The target is a zinc finger DksA/TraR C4-type domain-containing protein from Comamonadaceae.

Target sequence: MTHPAPQDSQRWQAIKAKLLQRQEELEREISAARAEIEQDAQNSPEEPGDAAQRLEAKEVRQAELARDQAEHASIGRALARIDAGEYGQCAQCGQSISEQRLLARPESTLCINCKQEAEEHAH

Starting nanobody (VHH), numbered sequentially: QVQLQESGGGLVQAGGSLRLSCTASGRTFSLYNMGWFRQAPGKEREFVATVSRLGLLTDYADSVKGRFTISRDNAKNTVYLQMNSLKPEDTAVYYCAAARDDYTTDASGFDYWGQGTQVTVSS

Predicted structure:
């Protein structure tokens, strides 16, 4: 029976812990934002200026919710890659993603070269 | 867009301590690497400290290592600079800054800046 290398398990443990902590924070924030949006939908404006002000505030809250949901999805993908033993490997070329890049952006799935190539093709 | 507001500056005697805070508007704070810079009269703005999005990577200017500590609380949209063992040479306007993409210590890599808070260290 083979064990995963100890350094592989320990190497990403600090990143995994921070991703889990952030995931919990986002879940609370997303739940709260949904409740605020629902409450605003029930409010009746009493004057025309109030209606315009409420619409602008609603748009801001909805944009913030969308950004939180996107971050939550990215964290989920990173955690899944850690669990699958794929974290730290570029999903396109298989080369290692630098540790500094992962510490700065834990959700990265591409090395810097493949990221730049992907951005060039998208444009 | 993010708006950054510093607080906690003031007058302190040499050897004393201050804690600066920088609060970001909105819920996009976790998308940014955060930094502190400072500018004394007649000098170029200089790097003080940076922290990555999830707090996994920090860097300090040599002149403040061991005396200053940067930290962040993403749930409160706040970055802190704990300044201990202050010296008259630390007198400056301290700026909070946010960088979306690359983790860097270079001021040109930061996209958003606060208005600054004055720190004055008397001898």
């Amino acid at each position: 029976m083979t064990h995963p290398a100890p350094q592989d398990s320990q190497r990403w443990q600090a990143i995994k812990a921070k991703l889990l902590q952030r995931q919990e924070e986002l879940e609370r924030e997303i739940s709260a934002a949904r409740a605020e949006i629902e409450q605003d939908a029930q409010n009746s404006p009493e004057e025309p200026g109030d209606a315009a002000q409420r619409l602008e505030a609603k748009e801001v809250r909805q944009a913030e919710l969308a950004r939180d949901q996107a971050e939550h999805a990215s964290i989920g993908r990173a955690l899944a890659r850690i669990d699958a033993g794929e974290y730290g490997q570029c999903a396109q070329c298989g080369q290692s993603i630098s540790e500094q890049r992962l510490l700065a952006r834990p959700e990265s799935t591409l090395c810097i070269n493949c990221k730049q190539e992907a951005e060039e093709h998208a444009h | 867009q993010v708006q950054l507001q510093e607080s906690g500056g003031g007058l302190v005697q040499a050897g004393g301590s201050l804690r600066l805070s920088c609060t970001a508007s909105g819920r996009t704070f976790s998308l940014y690497n955060m930094g502190w810079f400072r500018q004394a009269p007649g000098k170029e703005r200089e790097f003080v400290a940076t922290v990555s999005r999830l707090g996994l990577l920090t860097d300090y200017a040599d002149s403040v290592k061991g005396r200053f500590t940067i930290s962040r609380d993403n749930a409160k949209n706040t970055v802190y600079l704990q300044m201990n063992s202050l010296k008259p040479e630390d007198t400056a306007v301290y700026y909070c800054a946010a960088a979306r993409d690359d983790y860097t210590t270079d001021a040109s890599g930061f996209d958003y800046w606060g208005q600054g808070t004055q720190v004055t260290v008397s001898s």

All structures and outcomes described here are predictions from a structural model, and none has been checked by experiment.

Trial 1, L57W, scored below the starting design, which remained the template. In the binder's CDR2, L57 had packed against the target's helical residue L103. With the much larger tryptophan, the model could not place the binder reliably.

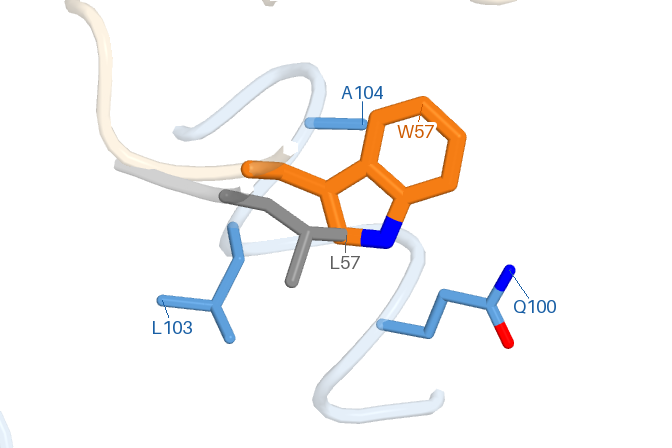
L57W beside target Q100, L103 and A104, with the old side chain gray, the new one orange and target residues blue. Throughout, dashed lines are the polar contacts of just the one model drawn; the text follows the consensus of the predictions, so the two can differ.

Trial 2, R100D, scored level with the template and was not kept. Arginine and aspartate at this CDR3 position both only grazed target R105, which may be why reversing the charge mattered so little. A new salt bridge between binder D101 and target K115 brought no net gain.

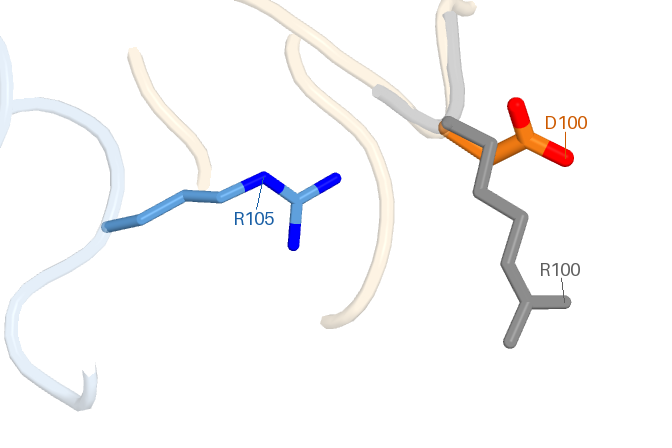
R100D with target R105.

In trial 3, S52T left the score about the same and was set aside. Serine at this CDR2 position had hardly reached target L103 and A104. Threonine, with its extra methyl group, packed against A104 and hydrogen-bonded to the L103 backbone. Binder L31 and R53 also picked up target R105, and binder D102 paired with target R101, so the contacts alone do not explain the tie.

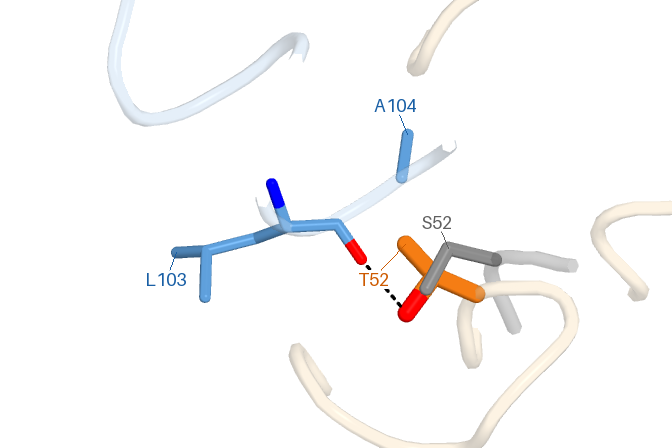
S52T with target L103 and A104.

L57E, in trial 4, scored below the template. It put a carboxylate where leucine had lain against target L103, and no dependable pose emerged. A charged group is plausibly a poor partner for that nonpolar surface.

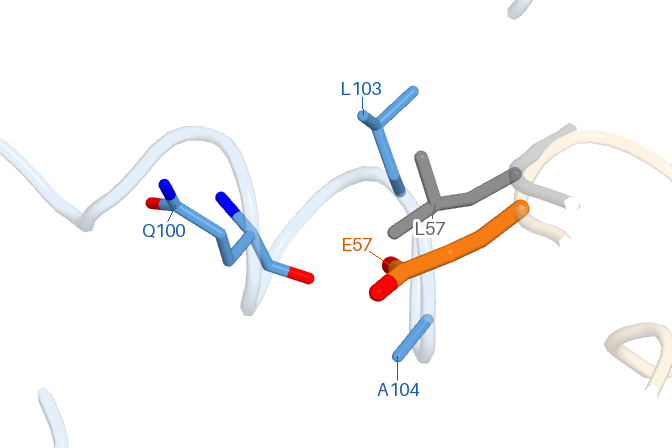
L57E with target Q100, L103 and A104.

Trial 5 tested R100Q, which tied with the template and was dropped. Glutamine was as peripheral to target R105 as arginine and aspartate had been. Binder R27 stopped packing against target E64, at no evident cost.

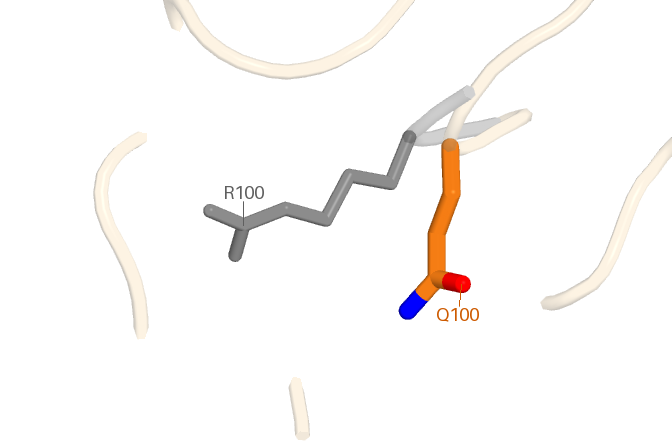
R100Q, with no target residue near enough to be drawn.

Trial 6 combined R27P+L54V+Y103F and scored below the template. In CDR1, R27 had packed against target E64 and formed a salt bridge with D68. L54 in CDR2 had rested on target K18, R22 and P106, and Y103 in CDR3 on A104. The variant's placement was uncertain, and the loss cannot be assigned to any one substitution.

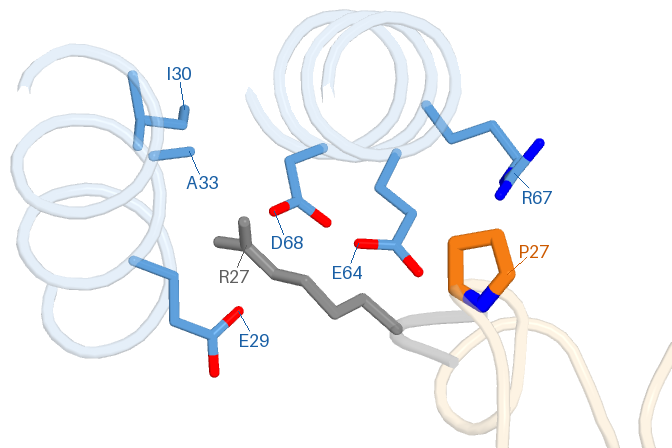
R27P, with the variant laid onto the earlier pose, near target E29, I30, A33, E64, R67 and D68.

In trial 7, L57I scored below the template. Isoleucine is as large and as hydrophobic as the leucine that had contacted target L103, yet the binder no longer docked convincingly. Since isoleucine branches closer to the backbone, shape seems to matter here as well as hydrophobicity.

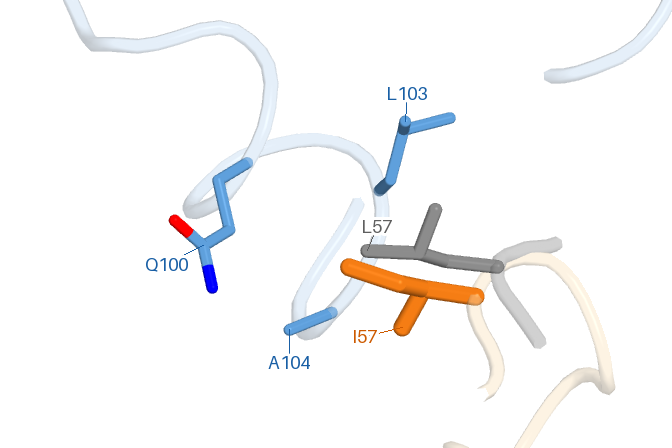
L57I with target Q100, L103 and A104.

Trial 8, L54Y, scored above the template and replaced it. Tyrosine kept leucine's packing against target K18, R22 and P106, extended it to L19, and hydrogen-bonded to E71. The ring probably suited the nonpolar stems of the lysine and arginine, while its hydroxyl could reach an acid on a second helix. Binder L57 also gained contact with target A104, and binder R100 with target R67.

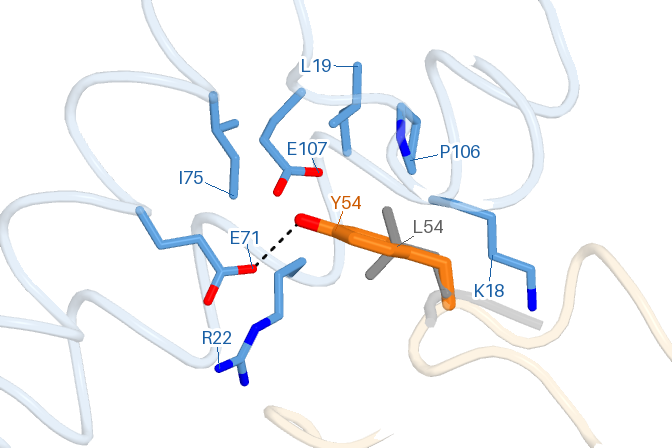
L54Y among target K18, L19, R22, E71, I75, P106 and E107.

With S30G in trial 9, the score was essentially unchanged, and the template stayed. Serine at this CDR1 position had hydrogen-bonded to target R22, which glycine only brushed. That bond was apparently dispensable.

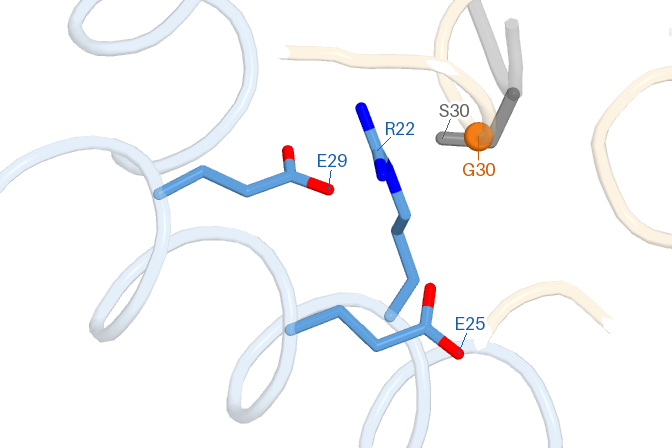
S30G with target R22, E25 and E29.

L31S scored above the template in trial 10 and was carried forward alongside Y54. The CDR1 leucine had made only glancing contact with target R22, D68 and E71. Serine hydrogen-bonded to R22, while binder S30 gave up its own bond to that residue. A small polar side chain likely fitted these charged surroundings better than a poorly packed hydrophobic one.

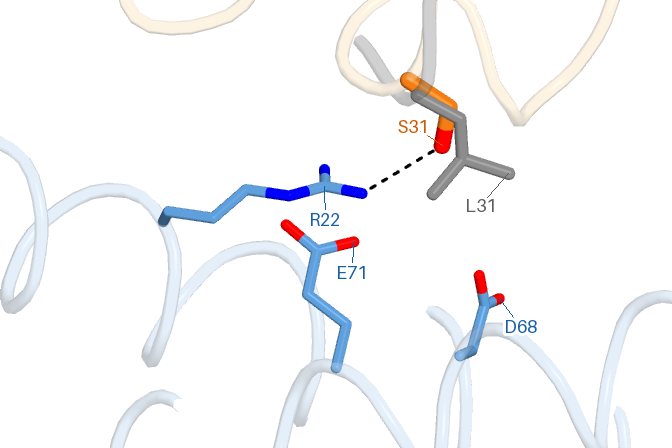
L31S with target R22, D68 and E71.

Trial 11, S31L+L56I+L57I, scored far below the template. It removed the serine bonded to target R22 and altered two CDR2 leucines: L56, which had packed against target I15, K18, L103 and P106, and L57, which had covered L103 and A104. No credible pose was found. Leucine at 31 and isoleucine at 57 had each been less favorable in single comparisons, so the effect of L56I remains unknown.

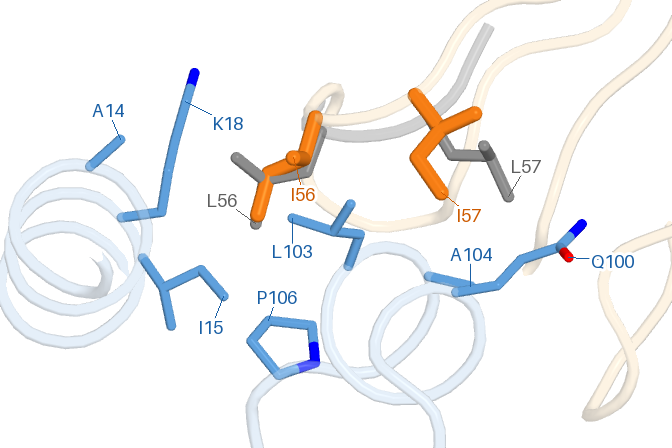
L56I and L57I with target A14, I15, K18, Q100, L103, A104 and P106.

In trial 12, R27N+Y54F+Y103F fell far below the template. Binder R27 had by now been resting on target A33, whereas asparagine only skimmed E64. Lacking the hydroxyl, F54 lost the hydrogen bond to target E71 and the packing on R22 and E107, keeping K18 and P106. Binder L56 lost target P106, and binder R100 lost R67. Closer packing of F103 on target A104 and of L57 on target Q100 did not compensate. The thinner contact around position 54 is a plausible cause, though it was not isolated.

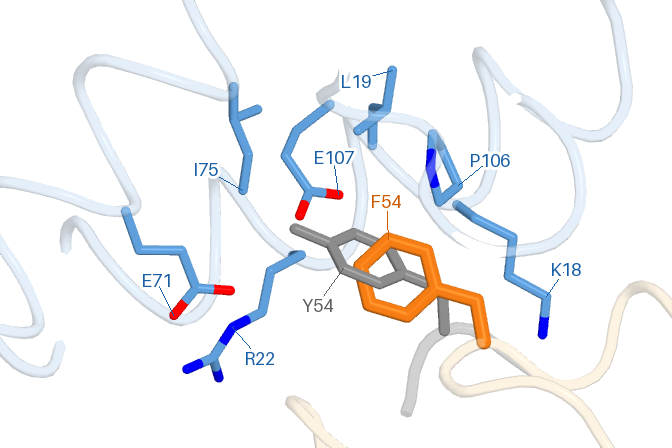
Y54F among target K18, L19, R22, E71, I75, P106 and E107.

Trial 13 tried L57W on the template carrying S31 and Y54, and scored below it. This time a pose held: tryptophan covered target L103 and A104, as leucine had, and also reached Q100. Binder S30 regained its hydrogen bond to target R22. These added contacts do not account for the drop.

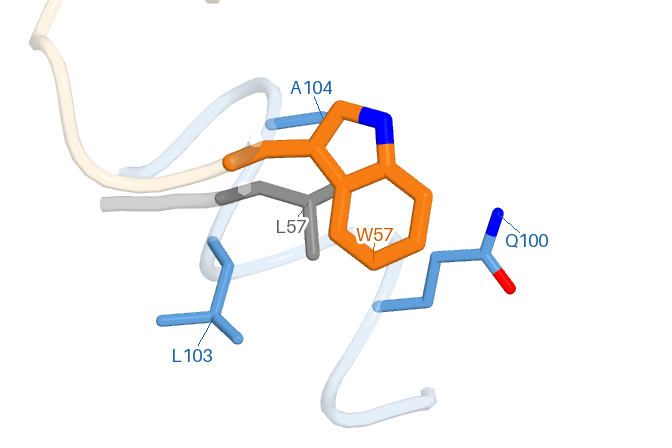
L57W with target Q100, L103 and A104.

S30H+Y54T+L56F, in trial 14, scored far below the template and left the binding mode unresolved. Binder S30 had been hydrogen-bonded to target E25, while Y54 and L56 had together covered the surface around target I15, K18 and P106. Shrinking one of these neighbors and enlarging the other may have spoiled the fit, but the three effects cannot be separated.

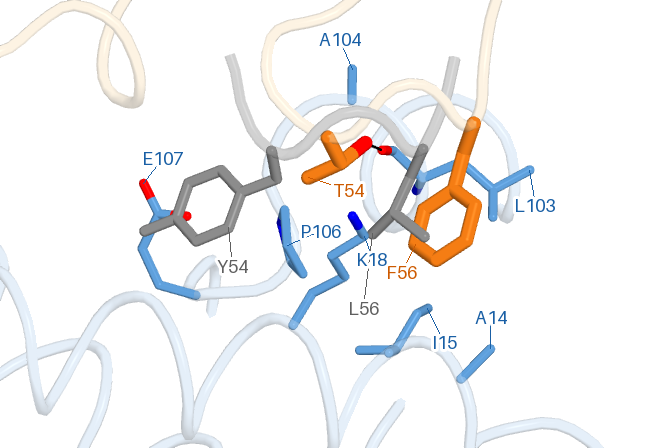
Y54T and L56F with target A14, I15, K18, L103, A104, P106 and E107.

For R27P+S52T+R53M, trial 15, the score was far below the template's. The binder shifted on the target. P27 lost arginine's contact with target A33 and only grazed E64 and R67, while T52 packed against A104. In CDR2, M53 lay on target A104 and P106, removing the like-charge approach of R53 to target R105.

New contacts formed with target Q100, R101 and R105, but binder Y54 lost K18, L56 lost P106 and L57 lost A104. Loosening this CDR2 packing may have outweighed the gains. S52T alone had been neutral on the starting design, which points tentatively to the two lost arginines.

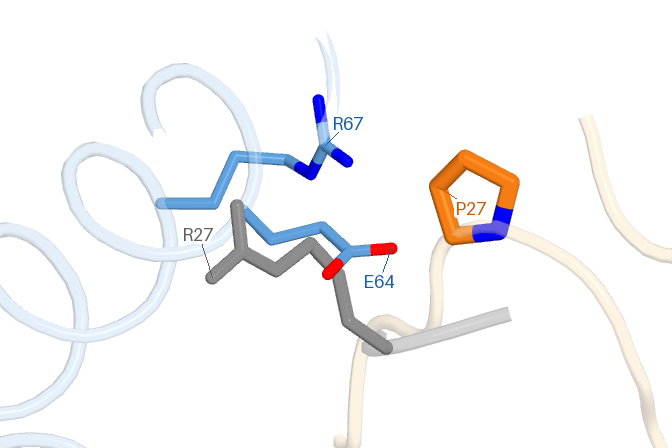
R27P near target E64 and R67, with the old binder laid onto the new pose.

Trial 16, T28K+S30G+Y54L, scored above the template and took its place. T28 in CDR1 had had no stable target contact, whereas lysine formed salt bridges with E29 and D68, acids on two different helices. G30 gave up the hydrogen bond to target E25. The restored L54 still packed against target K18, R22 and P106 but lost E107 and the bond to E71. Binder R53 now paired with E71, although it also came near target R22, and binder R100 paired with target E64.

Since S30G alone had been neutral and tyrosine had earlier scored above leucine, K28 is the likeliest source of the gain, though it was never tested alone.

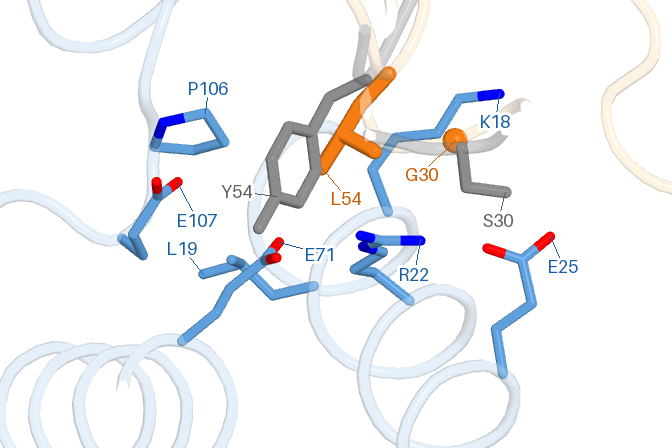
Y54L and S30G with target K18, L19, R22, E25, E71, P106 and E107.

In trial 17, L57W scored far below the new template. Tryptophan again added target Q100 to leucine's contacts with L103 and A104, and binder S52 packed against A104. The contacts offer no clear reason, but tryptophan had now scored below leucine on three different templates.

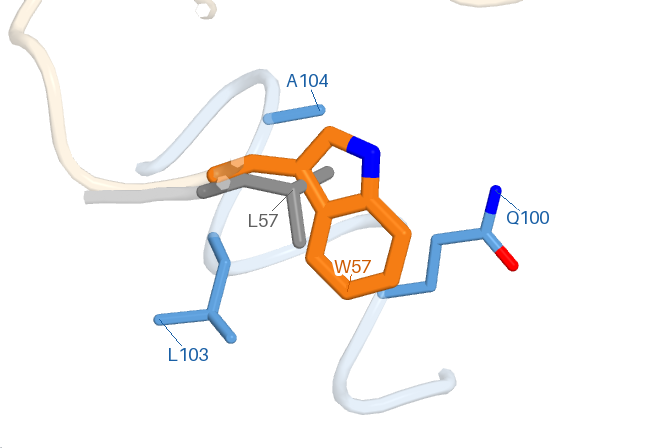
L57W with target Q100, L103 and A104.

The best design overall came from trial 16. It differed from the start by T28K+S30G+L31S, scored far above it, and had a confidently predicted interface.

Final sequence: QVQLQESGGGLVQAGGSLRLSCTASGRKFGSYNMGWFRQAPGKEREFVATVSRLGLLTDYADSVKGRFTISRDNAKNTVYLQMNSLKPEDTAVYYCAAARDDYTTDASGFDYWGQGTQVTVSS

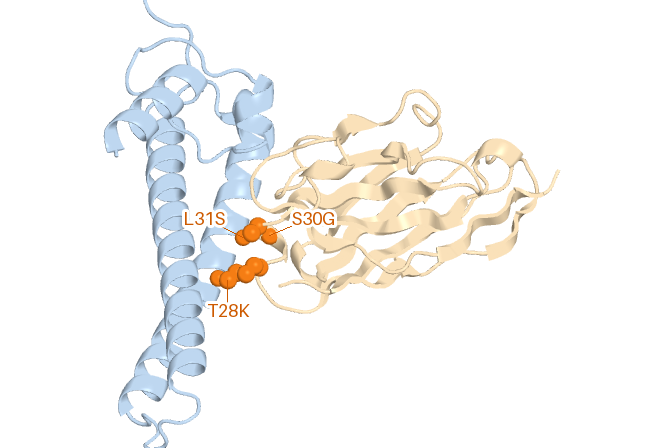
The whole final complex, with the target pale blue, the binder pale orange and side chains that differ from the start as orange spheres.

The predictions favor a binder that combines closely fitted hydrophobic packing from CDR2 with charge pairing around it. Leucines at binder 54, 56 and 57 covered target I15, K18, R22, L103, A104 and P106, with Y103 from CDR3 also on A104. Position 57 favored leucine over tryptophan, glutamate and isoleucine. Position 54 accepted leucine or tyrosine, with tyrosine ahead in the only direct comparison. Valine, threonine or phenylalanine at 54, and replacements of L56, appeared only in combinations that scored lower.

On the target's acidic helical surfaces, the predictions favor basic side chains. In the final design, binder R27 paired with target E29 and E36, K28 with E29 and D68, R53 with E71 and E107, and R100 with E64, while binder D101 paired with target R67. Position 31 favored a small hydrogen-bonding residue facing target R22. Positions 30, 52 and 100 tolerated the single substitutions tried, although those at 100 preceded its salt bridge. The changes to avoid are replacing L57 and returning leucine to 31, and, less certainly, removing the arginines at 27 and 53.